Redesigning a minibinder against a ribbon-helix-helix protein

The target is a ribbon-helix-helix domain-containing protein from Alphaproteobacteria.

Target sequence: MTKLVNKVLFINNRRTSMRLCLTEWKLVDEICKNEHIARNDFIELIENSNSSGLGLTYYTRLFVMLYFYNKSPLGRIKTRRHGIGCQSFVSEIITEMSSSHAA

Starting minibinder: MELKEIELEVDGIKYNIFYVLFKDGKAIAFGAIYKYNNEEKSFYAAYDKDKNELYLYMPDLSSDEEEFKKIYKSAYKIGEKLIEEVKKQ

In silico complex, binder last:
């Protein structure tokens, strides 16, 4: 019974779209606000960092999951640097997301 | 790492859940989508079974204390249930 909301994105010099439920879109926007990044730049980073065929929605959901986990005391990533640069919180999550050994 | 999906009912509420396991299945991060008072809402949780620690985030949180208490209790049950299900595999 979950209603998905489709949003059009302009990333990597092209038009694409993604379907998430409204509460997920709210969290994506909250992450972008907290980390001082534009939504298109955020989703573009996720797309550019993942080369498997699982799709953009899958990796966006995985990122959101890892973001919250690492904001909690249980997470291994302790940096709180904003932005998408080297060793930022976001870039460290991207690295964790690409790892096959989440220990 | 793999994002998994499951549907669970806890104390009369149906949850659509996405989750990832950590620490060899002893910790879990999950997001859940549910309906409360005809509104679709979500929460995100991190749970560690060995420490019995739960960290809850509700992006749609209102001032409804009864909803928070119910969801917090449900998140514990969901975390325990998902970790136990993995152990059976």
């Amino acid at each position: 019974m979950t209603k998905l909301v489709n949003k059009v994105l302009f990333i990597n010099n092209r038009r694409t779209s993604m379907r998430l439920c409204l509460t997920e879109w709210k969290l994506v926007d909250e992450i972008c606000k907290n980390e001082h990044i534009a939504r298109n730049d955020f989703i573009e980073l996720i797309e550019n960092s993942n080369s498997s065929g699982l799709g953009l929605t899958y990796y966006t959901r995985l990122f959101v999951m890892l973001y919250f986990y690492n904001k909690s005391p249980l997470g291994r990533i302790k940096t709180r640097r904003h932005g998408i640069g080297c060793q930022s919180f976001v870039s460290e999550i991207i690295t964790e997301m690409s790892s096959s050994h989440a220990a | 790492m793999e994002l998994k999906e499951i549907e669970l009912e806890v104390d009369g509420i149906k949850y659509n859940i996405f989750y990832v396991l950590f620490k060899d299945g002893k910790a879990i991060a999950f997001g859940a989508i549910y309906k409360y008072n005809n509104e679709e809402k979500s929460f995100y949780a991190a749970y560690d079974k060995d420490k019995n620690e739960l960290y809850l985030y509700m992006p749609d949180l209102s001032s409804d204390e009864e909803e928070f208490k119910k969801i917090y209790k449900s998140a514990y049950k969901i975390g325990e249930k998902l970790i136990e299900e993995v152990k059976k595999q």

However plausible they seem, all structures and binding effects described here were computed rather than measured.

Round 1 introduced F30L/Y44L and gave a predicted gain. On the binder's fourth strand, Tyr44 had touched target Leu27, Val64, Met65 and Phe68, while Leu44 kept only Leu27 and Phe68. Binder position 30 only grazed Met65 with either side chain. Leucine may fit this hydrophobic patch more comfortably, but neither substitution could be credited alone. Both entered the parent sequence.

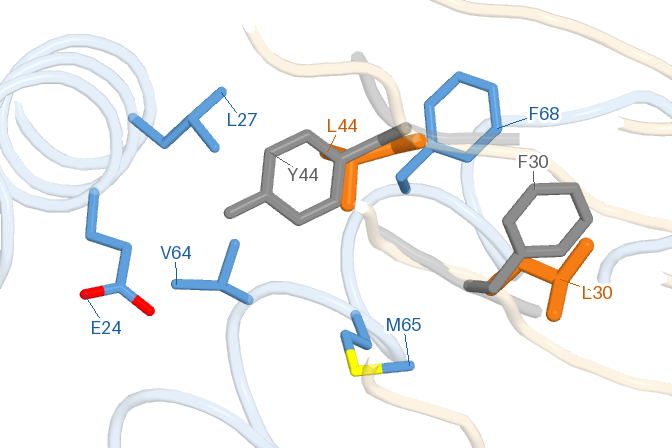
Y44L and F30L near target Leu27, Val64, Met65 and Phe68, with old side chains gray, new ones orange and target residues blue. The close-ups each come from a single predicted structure, whose polar contacts are dashed; the discussion ignores those that don't recur across predictions.

Round 2 tried L30P/Y57W, a large predicted loss. No reliable pose emerged to show what replaced binder Tyr57's contacts with target Glu30 and Phe68. Proline lacks a backbone NH and may have disrupted the third strand, though the bulky tryptophan could also have contributed.

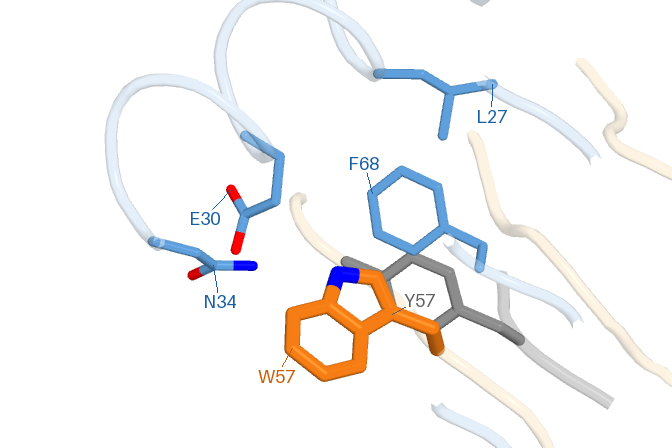
Y57W with target Leu27, Glu30 and Phe68.

In round 3, L30F/Y57N made a poorer predicted binder. Binder Asn57, on the fifth strand, still touched target Phe68 but lost the tyrosine's hydrogen bond to Glu30. The restored binder Phe30 stayed at the fringe of Met65. Either substitution could have been responsible, and neither was kept.

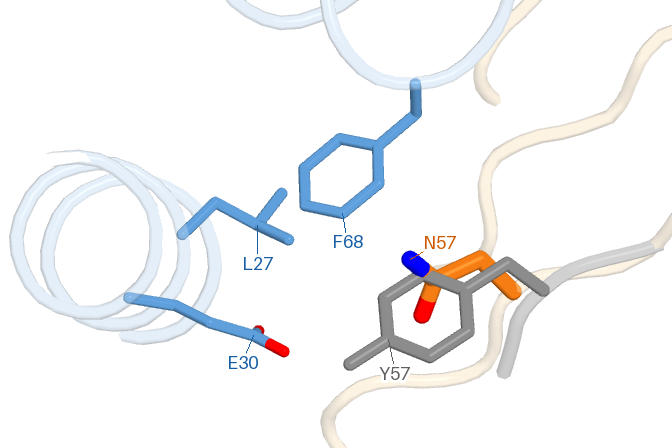
Y57N beside target Leu27, Glu30 and Phe68.

Round 4 combined G25T/I33H and produced a better predicted binder. In a binder loop, Thr25 formed a hydrogen bond to target Arg76, where glycine had made no lasting contact. On the third strand, Ile33 had only brushed target Thr2, Cys21 and Thr23, whereas His33 lay against Glu24 and hydrogen-bonded to it. Binder Pro59 and Asp60 also engaged target Thr23. Giving charged target groups polar partners plausibly helped, and the pair joined the parent sequence.

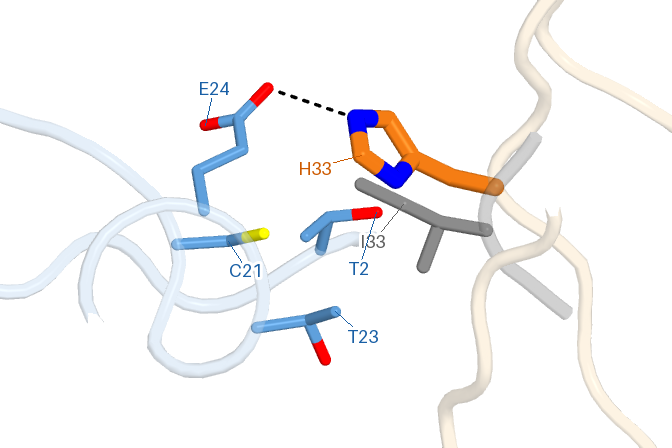
I33H among target Thr2, Cys21, Thr23 and Glu24.

Round 5, L3Y/E40R, left predicted binding about the same. Like leucine, binder Tyr3 rested on target Tyr58, Arg61, Leu62 and Met65 and kept a hydrogen bond to Tyr58, which uses the binder's backbone. Binder Arg40 touched target Met1 and Thr2 but gave up the glutamate's bond to the Lys3 backbone. The parent sequence was retained.

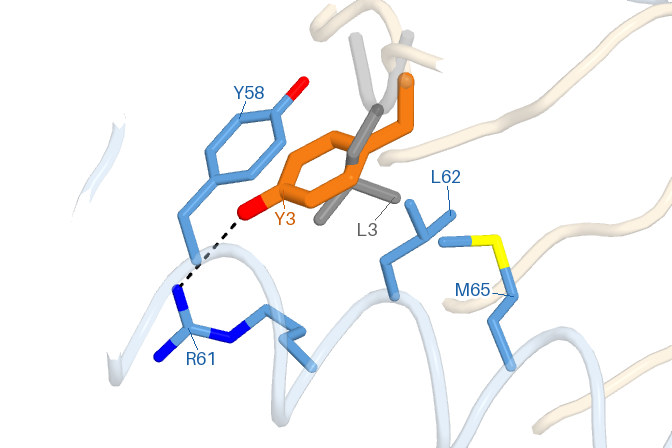
L3Y against target Tyr58, Arg61, Leu62 and Met65.

With L30V/Y47R, round 6 brought a predicted loss. Before and after, binder position 30 scarcely reached target Met65 and position 47 scarcely reached Leu74. These contacts explained little, so the cause may have lain in the packing of the binder's own sheet.

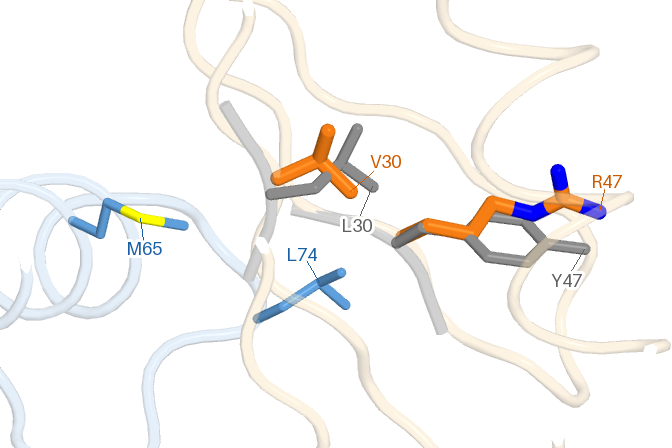
L30V and Y47R with target Met65 and Leu74.

Round 7 tested L30K alone, and the result was a poorer predicted binder. Binder Lys30 met target Met65 and formed a salt bridge with Glu24, yet binder Ala29 came away from target Tyr69 and His33 no longer lay against Glu24. If Leu30 normally supported the binder's fold, a charge there could have distorted the strand at a cost the salt bridge did not repay.

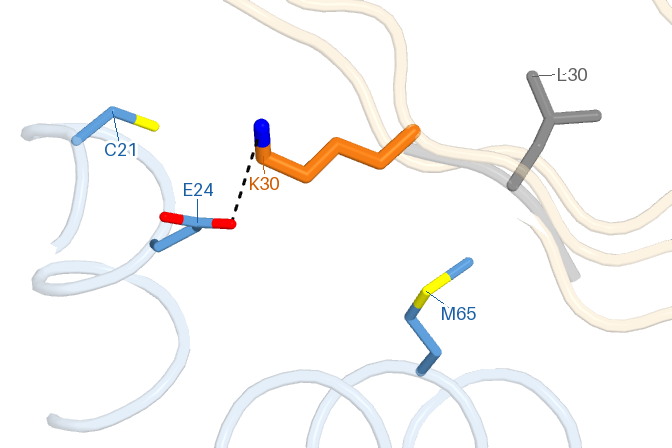
L30K near target Glu24 and Met65, with the old binder overlaid on the new pose.

Round 8's H33Q/Y57M was a predicted loss. Binder Gln33 hydrogen-bonded to target Thr2 instead of Glu24. Binder Met57 kept target Phe68 but lost Leu27 and Glu30. Bonds to two target glutamates thus vanished together, and their separate costs could not be judged.

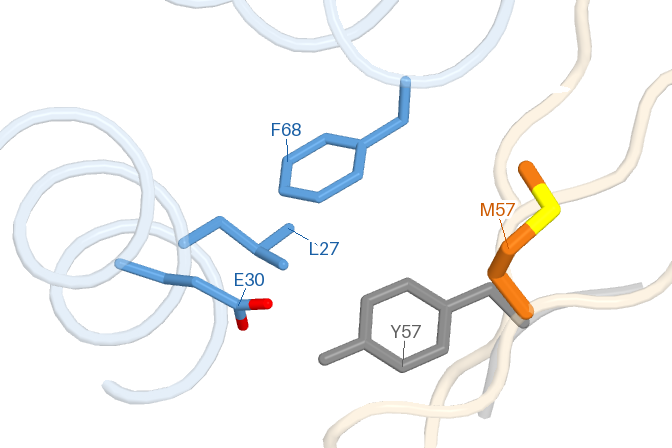
Y57M alongside target Leu27, Glu30 and Phe68.

In round 9, H33M/Y47W also weakened predicted binding. Binder Met33 settled on target Thr2 and Cys21, unable to replace the histidine's hydrogen bond to Glu24, and binder Pro59 and Asp60 lost contacts with target Thr23. Binder Trp47 remained peripheral. This suggested a preference for histidine at 33, without isolating it.

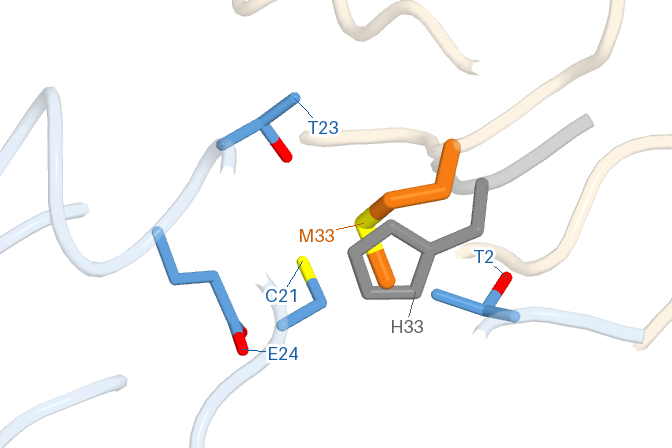
H33M with target Thr2, Cys21, Thr23 and Glu24.

Round 10 made the single substitution A46L, for a large predicted loss. Both side chains at this fourth-strand position touched target Tyr69, but with leucine present, binder Ala29 lost Tyr69 and Glu53 lost target Leu74. There was probably room for little more than alanine's methyl group, so extra bulk pushed neighboring contacts apart.

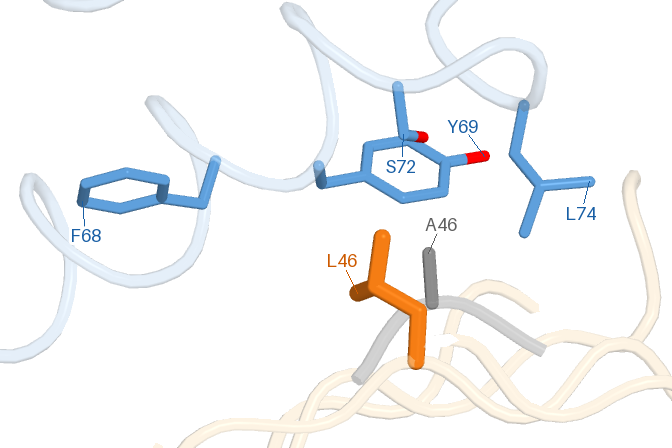
A46L facing target Phe68, Tyr69 and Leu74.

Round 11 paired K51R/Y57D, with no clear predicted change. Binder Asp57 kept only target Phe68, losing Leu27 and Glu30, while Arg51 in a binder loop approached the like-charged target Arg76. A new salt bridge from binder Glu5 to target Arg61 may have compensated. Although the pair was not adopted, it cautioned against blaming earlier losses on the removal of Tyr57 alone.

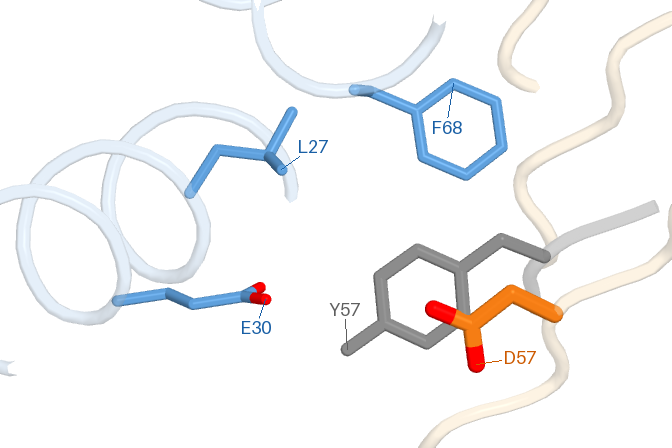
Y57D next to target Leu27, Glu30 and Phe68.

Round 12, F18Y/Y19D, yielded a much poorer predicted binder. The complex could not be modelled with confidence. On the binder's second strand, Phe18 had rested on target Met65, which Tyr19 hardly reached. Burying a hydroxyl might have been costly, as might placing aspartate, a poor strand former, in the sheet.

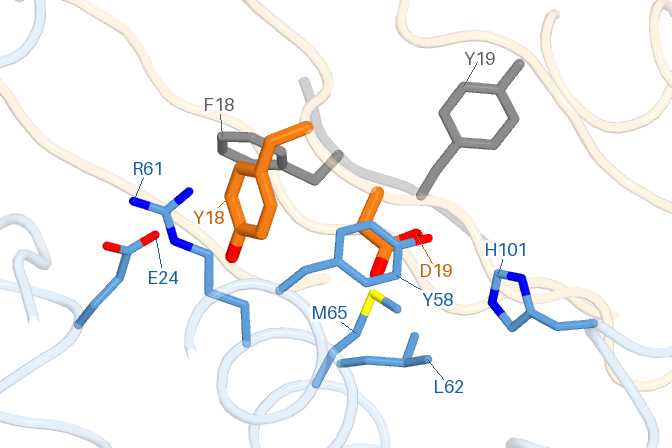
F18Y and Y19D near target Arg61, Leu62 and Met65.

Round 13 introduced G31L, a predicted gain. With no side chain, binder Gly31 had made little contact with target Met65. Leu31 reached from the third strand to Glu24, Arg61 and Met65, while binder Phe18 gained target Arg61 and Leu44 regained Met65. The leucine apparently filled a gap, covering the methionine and the aliphatic stems of two charged residues. It was carried into the parent sequence.

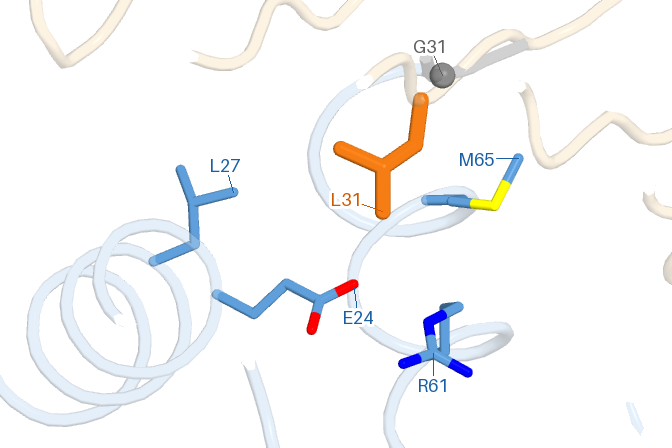
G31L among target Glu24, Leu27, Arg61 and Met65.

In round 14, F22T/E40S was roughly neutral for predicted binding. Thr22, in a binder loop, kept target Tyr69 but lost Leu66, and binder Ser40 gave up the glutamate's contacts with target Thr2 and Lys3. Those contacts seemed dispensable, perhaps helped by binder Ala27 moving onto Tyr69. The parent sequence stood.

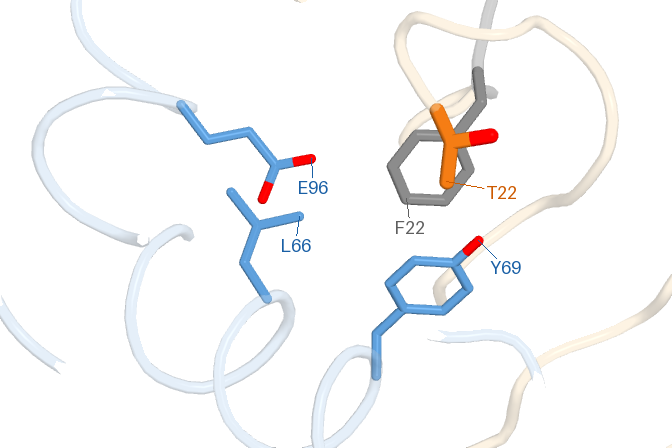
F22T beside target Leu66 and Tyr69.

Round 15 tried F22V/A29G, and predicted binding barely moved. Binder Val22 likewise held target Tyr69 without Leu66, while Gly29 loosened the alanine's contact with Tyr69. Binder Val20 picked up target Leu62 and Ala27 picked up Tyr69, possibly making up the difference. Neither substitution was kept.

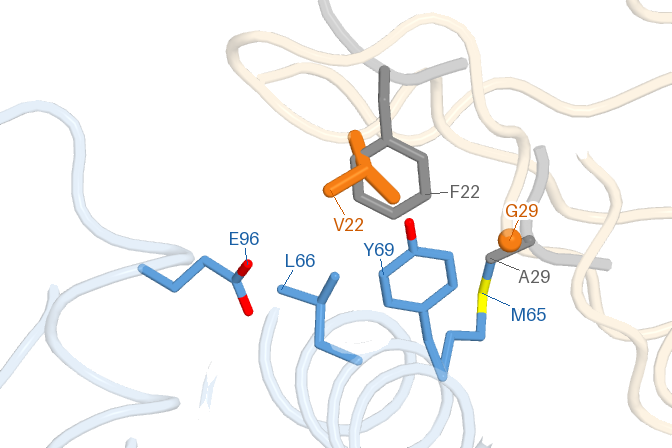
F22V and A29G near target Met65, Leu66 and Tyr69.

F18I, in round 16, gave a poorer predicted binder. Binder Ile18 touched target Arg61 and Met65 just as phenylalanine had, but binder Leu31 lost Arg61, and His33 lost both target Thr2 and its bond to Glu24. The flat ring may have positioned its neighbors in a way that branched isoleucine could not.

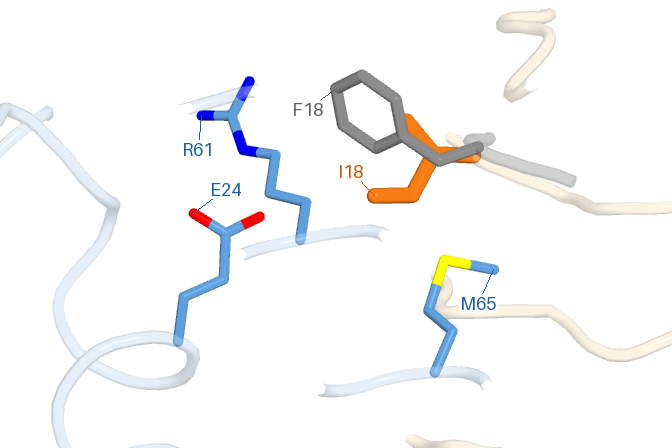
F18I with target Glu24, Arg61 and Met65.

Round 17 tested L30D and incurred a large predicted loss. Binder Asp30 touched target Met65 but brought a negative charge close to Glu24. Binder Phe18, Ala29 and Leu31 lost target Met65, Tyr69 and Glu24, respectively. Since lysine had also fared badly here, repulsion probably compounded the cost of removing a hydrophobic side chain.

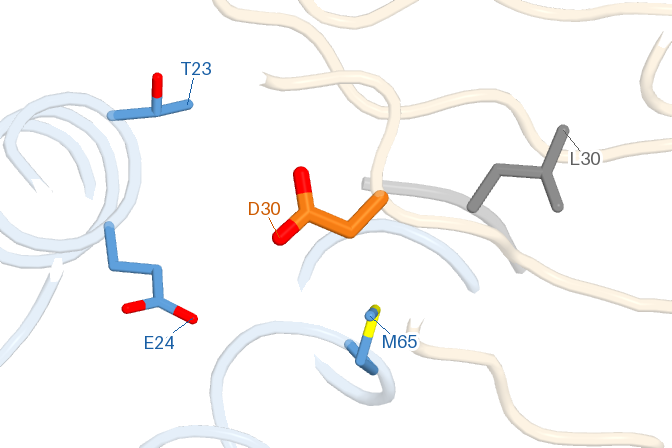
L30D near target Glu24 and Met65, with the old binder overlaid on the new pose.

Round 18 combined V20M/L30F into a much poorer predicted binder. From the second strand, binder Met20 pressed on target Leu62, Met65 and Leu66, where valine had made only glancing contact, while Phe30 again hardly met Met65. Binder His33 lost its bond to target Glu24, and Leu44 lost Met65. Crowding by either larger side chain may have shifted the sheet.

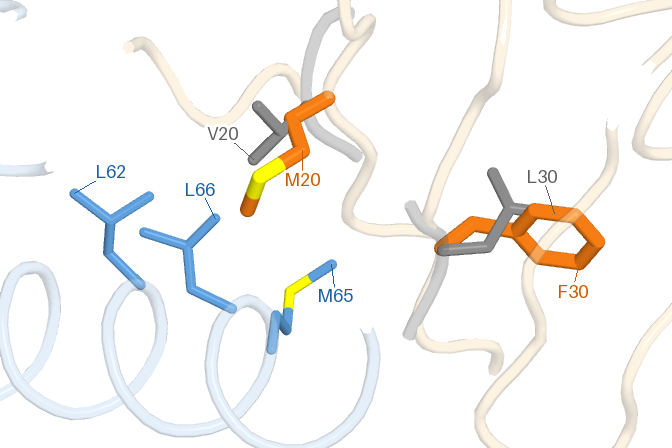
V20M and L30F with target Leu62, Met65 and Leu66.

The best design came from round 13 and carried G25T/F30L/G31L/I33H/Y44L. It was a far better predicted binder than the starting design, with a confidently modelled interface.

Final sequence: MELKEIELEVDGIKYNIFYVLFKDTKAIALLAHYKYNNEEKSFLAAYDKDKNELYLYMPDLSSDEEEFKKIYKSAYKIGEKLIEEVKKQ

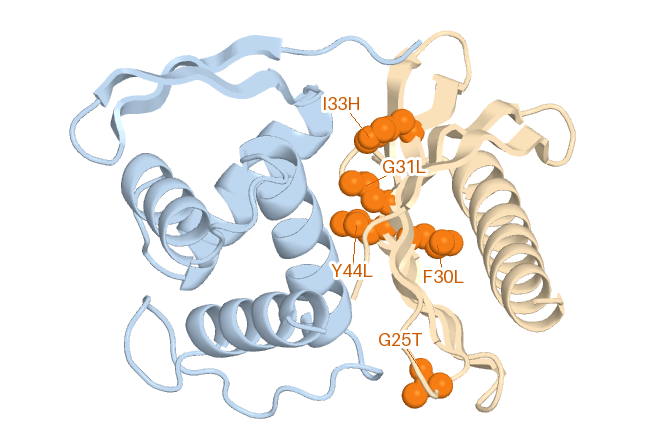
The whole final complex, with the target pale blue, the binder pale orange and the side chains that differ from the start as orange spheres.

For this target, the predictions favor a binder sheet laid closely over the helical surface around Leu27, Arg61, Met65, Phe68 and Tyr69. At its center they favor binder Phe18, Leu31 and a small Ala46, each supported by a single substitution. Leu44 over the hydrophobic patch and His33 bonded to target Glu24 are also favored, though each arrived with a partner. So did Thr25, whose bond to target Arg76 did not persist in the final model. Leucine is preferred at binder position 30 despite its minimal contact.

Around this center, binder Leu3 covers target Tyr58, Tyr57 bonds to target Glu30, and Asp60 forms a salt bridge with target Lys26. Binder positions 3, 22, 29 and 40 appear tolerant, and Tyr57 was replaceable in one pairing. The predictions argue against bulk at 46, isoleucine at 18, a charge or probably proline at 30, and new contacts that come at the expense of the packing around them.